Design review of a minibinder against a Panacea domain protein

The target was the bacterial Antitoxin SocA-like Panacea domain-containing protein.

Target sequence, possibly a single domain of the protein: MSCFDIADYFIWLANETGSFISNLKLQKLVYYAQAWHIALYDDPLFAEDFQAWVHGPVIPSLYQKYKTFGWQPILEDADPKLPEDVFQFLDEVAEEYFACDAYELEQMTHAEAPWDWARGDLPSDASSNEVIKKEWMKEYYGARVEED

Starting minibinder, 66 residues: RSLMSPEEREYDEEYQREKAFVVGDPELQERRKRLTFERVLEYLSRYHGYDPGENSLRARRKRKRR

The two are predicted to dock like this:
């Protein structure tokens, strides 16, 4: 499956609940879905990489797909076709993150090691295409999982 | 001077507009967040059988270290 299949879940949920979702918010929700799936199951949902942009993690191809909406809500139908176990997992992600606005989500990613490590010593306003390594996501978010 | 690429400058402009819309009224922002959370939980519970209790991601995350 691709990052677009995961994005379809969040767009669909926004439509079903009459909720606001911008391209910026979508990037962060897809990021946390990947991060926690790696942390919990040691298995990425998709292969696409996040880059450490100024305002948090971004998948460039996903950004380009919804770029025409700018900062405004993504007004597009979505019909996510996902395995049941992936659907159930994404419901958990939505419970934790979906009500957060994009600004809040950005601040969260800025405070977490994977984005920060990819930025290195760059100025806060400097562009970067540096990949946020899945290995770093596994290390950071994996350490934050309660063992049963 | 901006150290941003043209693509990221465009994204930054979008970010600034969304931020201004959201942050301009903190009470309204909090009310929208609460309403969104309630709508999402109601929808997931009604149509997916989702129970946010002990198996939720929220319950399985450790608290942030200081």
């Amino acid at each position: 499956m691709s990052c677009f299949d995961i994005a379809d879940y969040f767009i669909w949920l926004a439509n079903e609940t009459g909720s606001f979702i911008s391209n910026l918010k979508l990037q962060k929700l897809v990021y946390y879905a990947q991060a926690w799936h790696i942390a919990l199951y040691d298995d990425p949902l998709f292969a696409e990489d996040f880059q450490a942009w100024v305002h948090g993690p971004v998948i460039p191809s996903l950004y380009q797909k919804y770029k025409t909406f700018g900062w405004q809500p993504i007004l597009e139908d979505a019909d996510p076709k996902l395995p049941e176990d992936v659907f159930q997992f994404l419901d958990e992600v939505a419970e934790e993150y979906f009500a957060c606005d994009a600004y809040e989500l950005e601040q969260m990613t800025h405070a977490e090691a994977p984005w920060d490590w990819a930025r290195g010593d760059l100025p806060s306003d400097a562009s970067s295409n540096e990949v946020i390594k899945k290995e770093w996501m596994k290390e950071y978010y994996g350490a934050r999982v309660e063992e049963d | 001077r901006s150290l941003m690429s043209p693509e990221e400058r465009e994204y930054d402009e979008e970010y600034q507009r969304e931020k201004a819309f959201v942050v301009g009224d903190p009470e309204l922002q909090e009310r929208r967040k609460r309403l969104t959370f309630e709508r999402v939980l109601e929808y997931l519970s009604r149509y997916h059988g989702y129970d946010p209790g002990e198996n939720s991601l929220r319950a399985r995350r450790k608290r942030k270290r200081r």

Every structure and binding outcome described here was predicted by computation, and none was measured.

The first mutant, H48→R in the binder's second helix, was a better predicted binder than the start. Histidine had rested against target W12 and F87 and hydrogen bonded to D91. Arginine gave up target W12, stayed against F87 and formed salt bridges with E84 and D91. Its long, positively charged side chain probably suited this acidic stretch of target helix better than a shorter, mostly neutral ring. This mutant became the baseline.

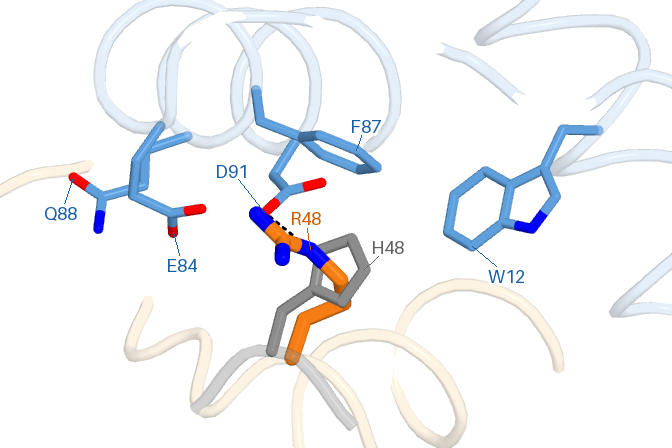
Binder H48→R near target W12, E84, F87, Q88 and D91, with the old side chain in gray, the new one in orange and target residues in blue. The close-ups each come from a single predicted structure, whose polar contacts are dashed; the text goes by what most predictions agree on, which may be fewer bonds.

L3→N/R48→I ranked far worse than the baseline. In the binder's opening loop, asparagine preserved the backbone hydrogen bond with target S127 and the contact with A126, but not that with D125. Isoleucine at binder position 48 found no lasting partner, so the salt bridges disappeared, and binder Y43 also parted from target E16 and T17. Position 48 seemed the likelier cause, although the pair did not separate the effects. Neither mutation was kept.

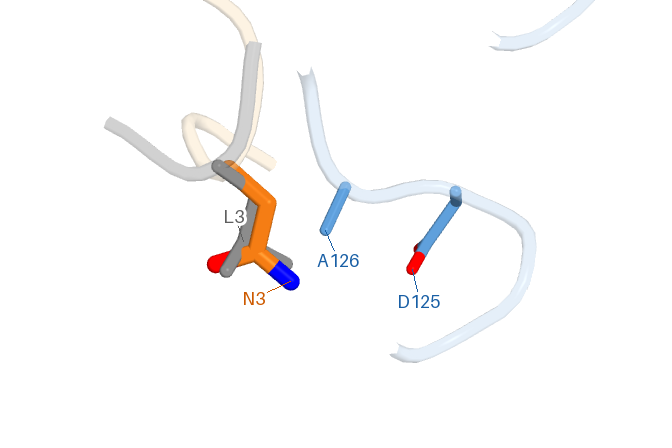
Binder L3→N beside target D125 and A126.

D12→A/R61→T left the modelled interaction about as strong as before. In the first helix, alanine removed the aspartate's hydrogen bond to target H55. In the binder's tail, threonine still lay against target W36 but lacked the arginine's salt bridge to E96. Those polar contacts appeared dispensable, perhaps offset by new hydrogen bonds from binder Y11 to target H55 and Y63. The baseline was unchanged.

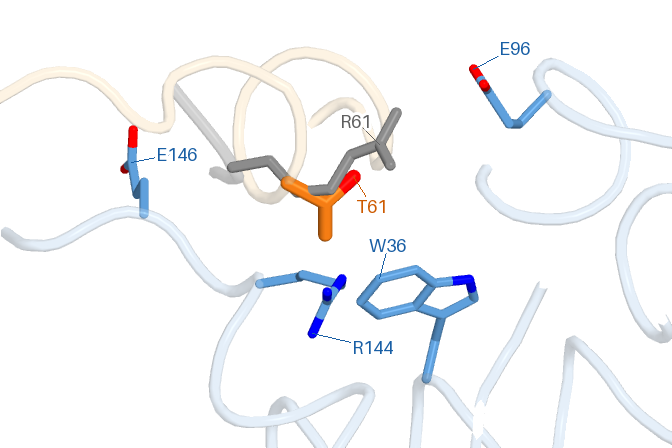
Binder R61→T among target W36, E96, R144 and E146.

With R48→L alone, the modelled interface deteriorated sharply. Leucine settled against target W12 and F87, a reasonable setting for a hydrophobic side chain, but had no charge to offer E84 or D91. This single mutation suggested that contact with the aromatic rings could not replace pairing with the acids, and arginine stayed.

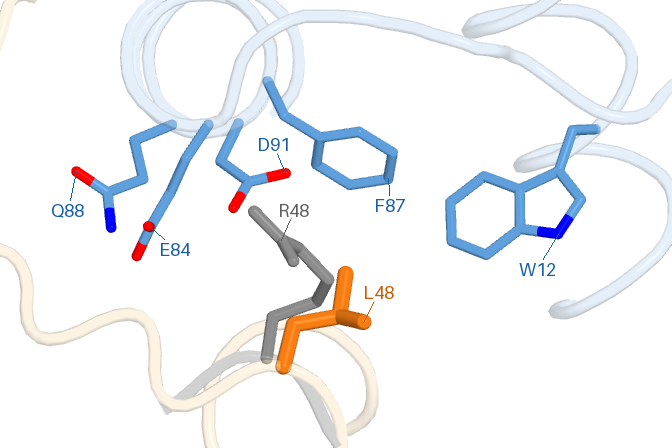
Binder R48→L with target W12, E84, F87, Q88 and D91.

R48→S/N55→E underperformed in silico by a wide margin and was dropped. Serine hydrogen bonded to target D91 but lost the salt bridges and the contact with F87. Binder position 55, in the loop before the third helix, only grazed target E92 with either side chain. Hydrogen bonds from binder Q29 to target D101 and from binder Y43 to target E16 also vanished. Removing a positive charge and adding a negative one near an acidic surface could both have hurt.

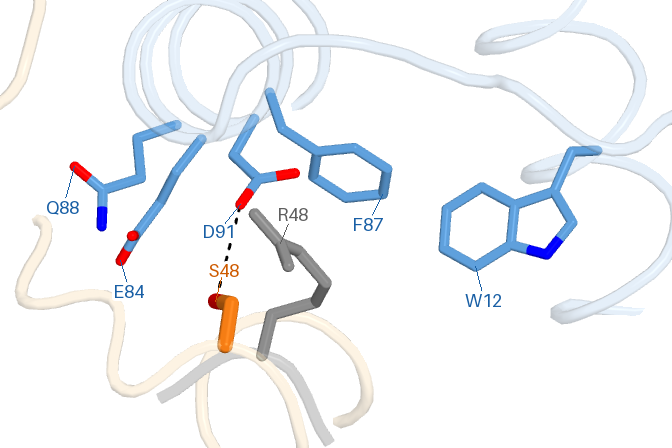
Binder R48→S near target W12, E84, F87, Q88 and D91.

Y50→N, in the loop after the second helix, gave a much poorer predicted binder. Tyrosine had lain across target D91, E92 and E95 and hydrogen bonded to E95, whereas asparagine made no consistent contact. The effects spread, with binder V22 and Q29 leaving target D101 and binder R39 meeting target T17 and G18. The small amide was presumably too short to replace a ring that helped seat the binder. The baseline kept Y50.

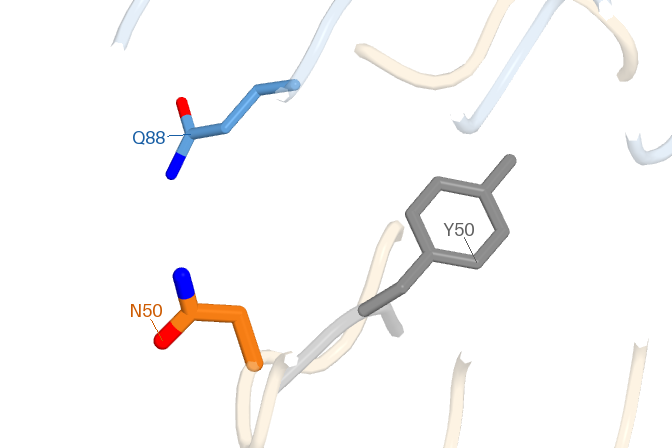
Binder Y50→N near target Q88, with the old binder superimposed on the new pose.

K33→H/R65→N ranked about level with the baseline. In the second helix, histidine remained against target A99 and C100, exchanging the lysine's salt bridge with E104 for a hydrogen bond to the A99 backbone. Near the binder's C terminus, arginine had only brushed target E146, and asparagine held no contact. One polar interaction may have substituted for another at position 33, while position 65 had little to lose. The pair was not carried forward.

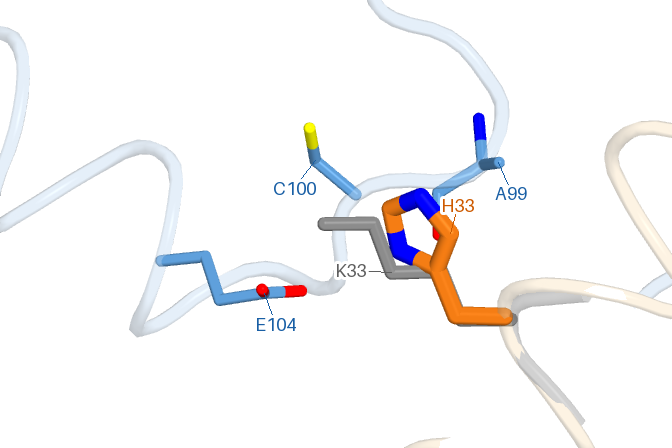
Binder K33→H beside target A99, C100 and E104.

The modelled interaction got weaker with R48→M. Like leucine, methionine touched target W12 and F87 and forfeited the salt bridges to E84 and D91. The setback was smaller than with leucine, possibly because a flexible, unbranched chain more closely resembles arginine, though the contacts at this position did not explain the difference. R48 remained in the baseline.

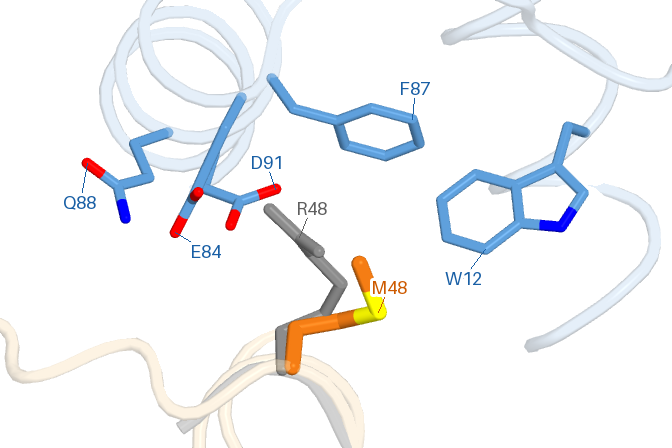
Binder R48→M among target W12, E84, F87, Q88 and D91.

R48→K/Y50→F ranked far worse. Lysine retained the positive charge yet scarcely reached target D91 and formed no salt bridge. Phenylalanine, which lacks only the tyrosine hydroxyl, lost both the hydrogen bond to target E95 and the packing along D91, E92 and E95. Arginine's broad guanidinium group, the hydroxyl or both may have been needed, but the loss could not be assigned to either mutation alone. Both were discarded.

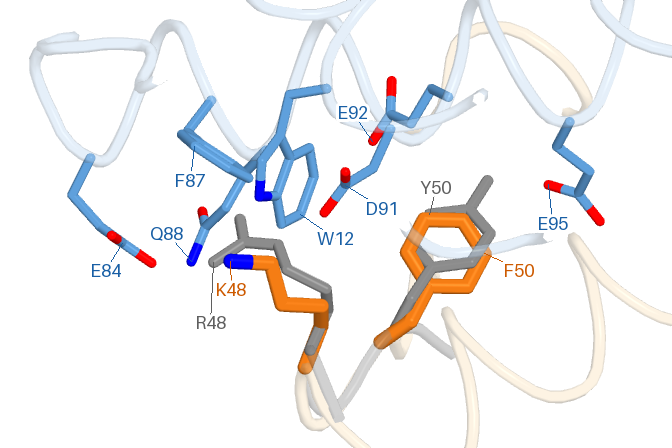
Binder R48→K/Y50→F with target W12, E84, F87, Q88, D91, E92 and E95.

N55→R made no appreciable difference to predicted binding. Arginine leaned on target E92, which asparagine had only skimmed, but formed no salt bridge with it. Simply placing a positive charge near the target's acids was apparently not enough, and the baseline retained N55.

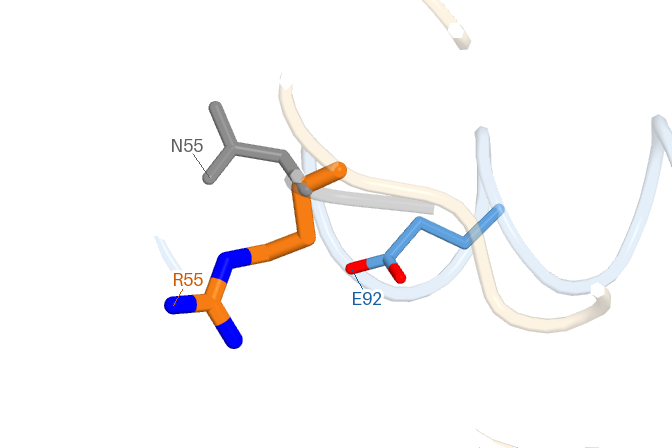
Binder N55→R next to target E92.

L57→V, in the third helix, matched the baseline in silico and was not adopted. Leucine had nestled against target W36, L40 and E96, with a backbone hydrogen bond to E92. Valine still met target W36 and otherwise rested on E92 and V93. This partly nonpolar patch seemed able to accommodate either aliphatic side chain.

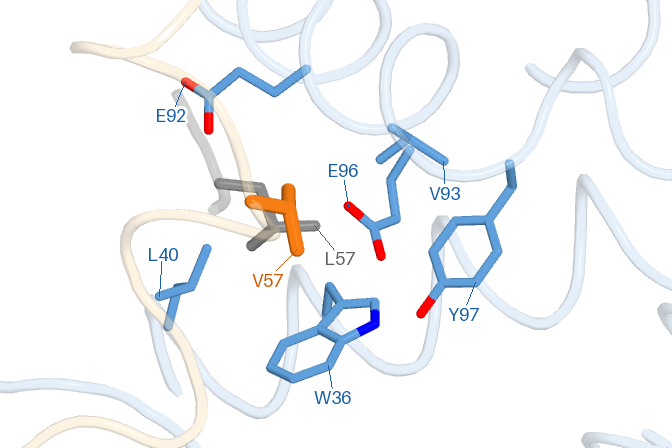
Binder L57→V among target W36, L40, E92, V93, E96 and Y97.

The modelled interface improved with R17→H/A59→R. In the first helix, histidine lay against target W71, as arginine had. In the third helix, where alanine had lacked a stable partner, the new arginine formed a salt bridge with target D148. Elsewhere, binder V22 gained contact with target Y103 and binder F37 with target E95, while binder Y15 lost its hydrogen bond to target E106. The new salt bridge was a plausible source of the gain, but neither mutation was tested alone. Both joined R48 in the baseline.

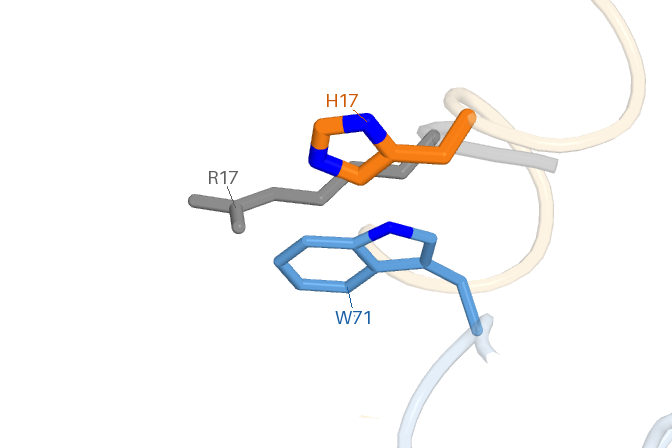
Binder R17→H beside target W71.

Y15→H, in the first helix, outperformed this new baseline in silico. Tyrosine had been touching target L24, H55, Y103 and E106. Histidine stayed against target H55 and Y103 and restored the hydrogen bond to E106. Nearby, binder Y11 gained a hydrogen bond to the target H55 backbone and binder E14 to target Y63, although binder L3 lost its hold on target P123, A126 and S127. The smaller polar ring may have let this helix sit more favorably. H15 was carried forward.

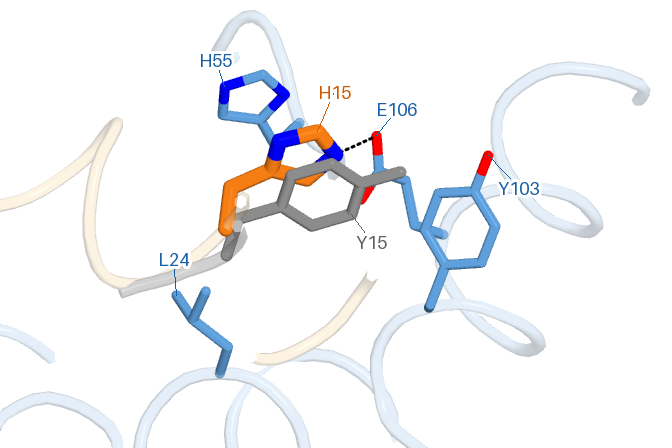
Binder Y15→H with target L24, H55, Y103 and E106.

L44→I, in the second helix, was a poorer predicted binder. Both isomers touched target D91, so the local contacts did not explain the result. Farther away, binder Y11 lost target V54, and binder L57 lost target L40 and its backbone hydrogen bond to target E92. Isoleucine branches closer to the backbone and might have nudged the helix. The baseline kept leucine.

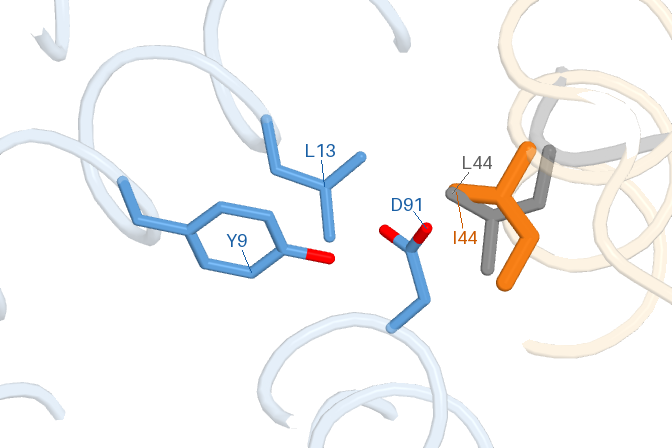
Binder L44→I near target Y9, L13 and D91.

E18→D/L57→K made the modelled interaction much weaker. In the first helix, the shorter aspartate held on to target A102 but lost the glutamate's hydrogen bond to S22 and its contact with L24. Lysine at binder position 57 retained none of the leucine's contacts around target W36, L40 and V93, and neighboring binder R58 lost a salt bridge with target E95. A charged group probably fitted that hydrophobic patch badly, but either mutation could have contributed, and neither was kept.

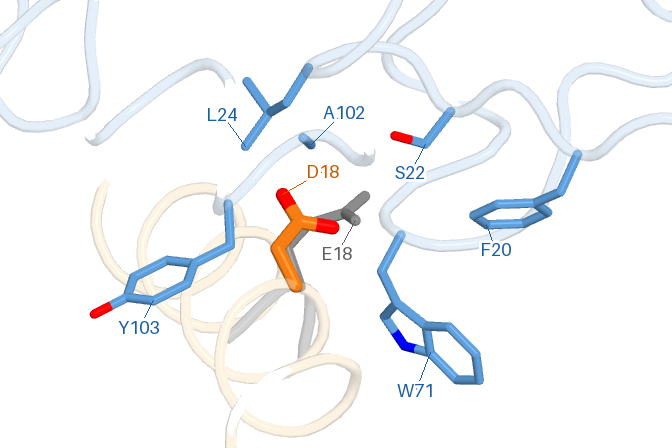
Binder E18→D among target F20, S22, L24, W71, A102 and Y103.

Y43→H, in the second helix, ranked about the same as the baseline. Histidine stayed against target E16 and T17 while giving up the tyrosine's contact with W12 and hydrogen bond to E16. That bond had also disappeared in several much poorer mutants, and this result suggested that its loss alone had not been their problem. Y43 stayed in place.

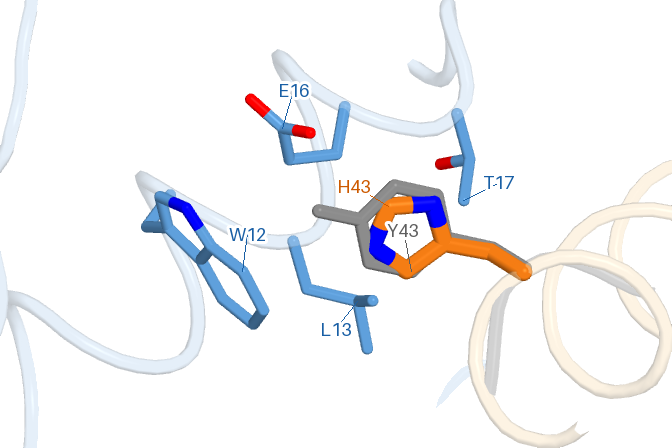
Binder Y43→H beside target W12, L13, E16 and T17.

The best design overall carried Y15→H/R17→H/H48→R/A59→R. It ranked far better than the start, and its interface was predicted with confidence.

Final sequence: RSLMSPEEREYDEEHQHEKAFVVGDPELQERRKRLTFERVLEYLSRYRGYDPGENSLRRRRKRKRR

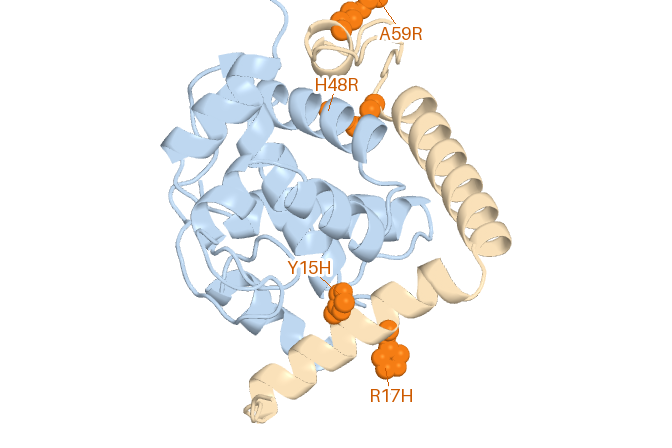
The whole final complex, with the target in pale blue, the binder in pale orange and side chains that differ from the start as orange spheres.

Above all, the predictions favored a binder that engaged the target's acidic helix from E84 to E96. The clearest preference was for arginine at binder position 48, bridging target E84 and D91 while resting on F87. They also favored tyrosine at binder position 50, hydrogen bonded to target E95, and leucine over isoleucine at position 44. Binder position 57 accepted leucine or valine against target W36. Along the first helix, histidine was preferred to tyrosine at binder position 15, facing target E106, and binder H17 and R59 were favored as a pair. Binder Y11, set among target L24, W53, H55 and Y63, and binder T36 and V40, against target F98, also carried the modelled interface but were never varied.

The predictions argued against hydrophobic replacements at binder position 48 and asparagine at 50. Serine or lysine at 48, phenylalanine at 50, aspartate at 18 and lysine at 57 also looked best avoided, though each was seen only in a double mutant. The mutations tried at binder positions 12, 33, 43, 61 and 65, along with arginine at 55, left predicted binding about the same, making these the sites where the models allowed the most freedom.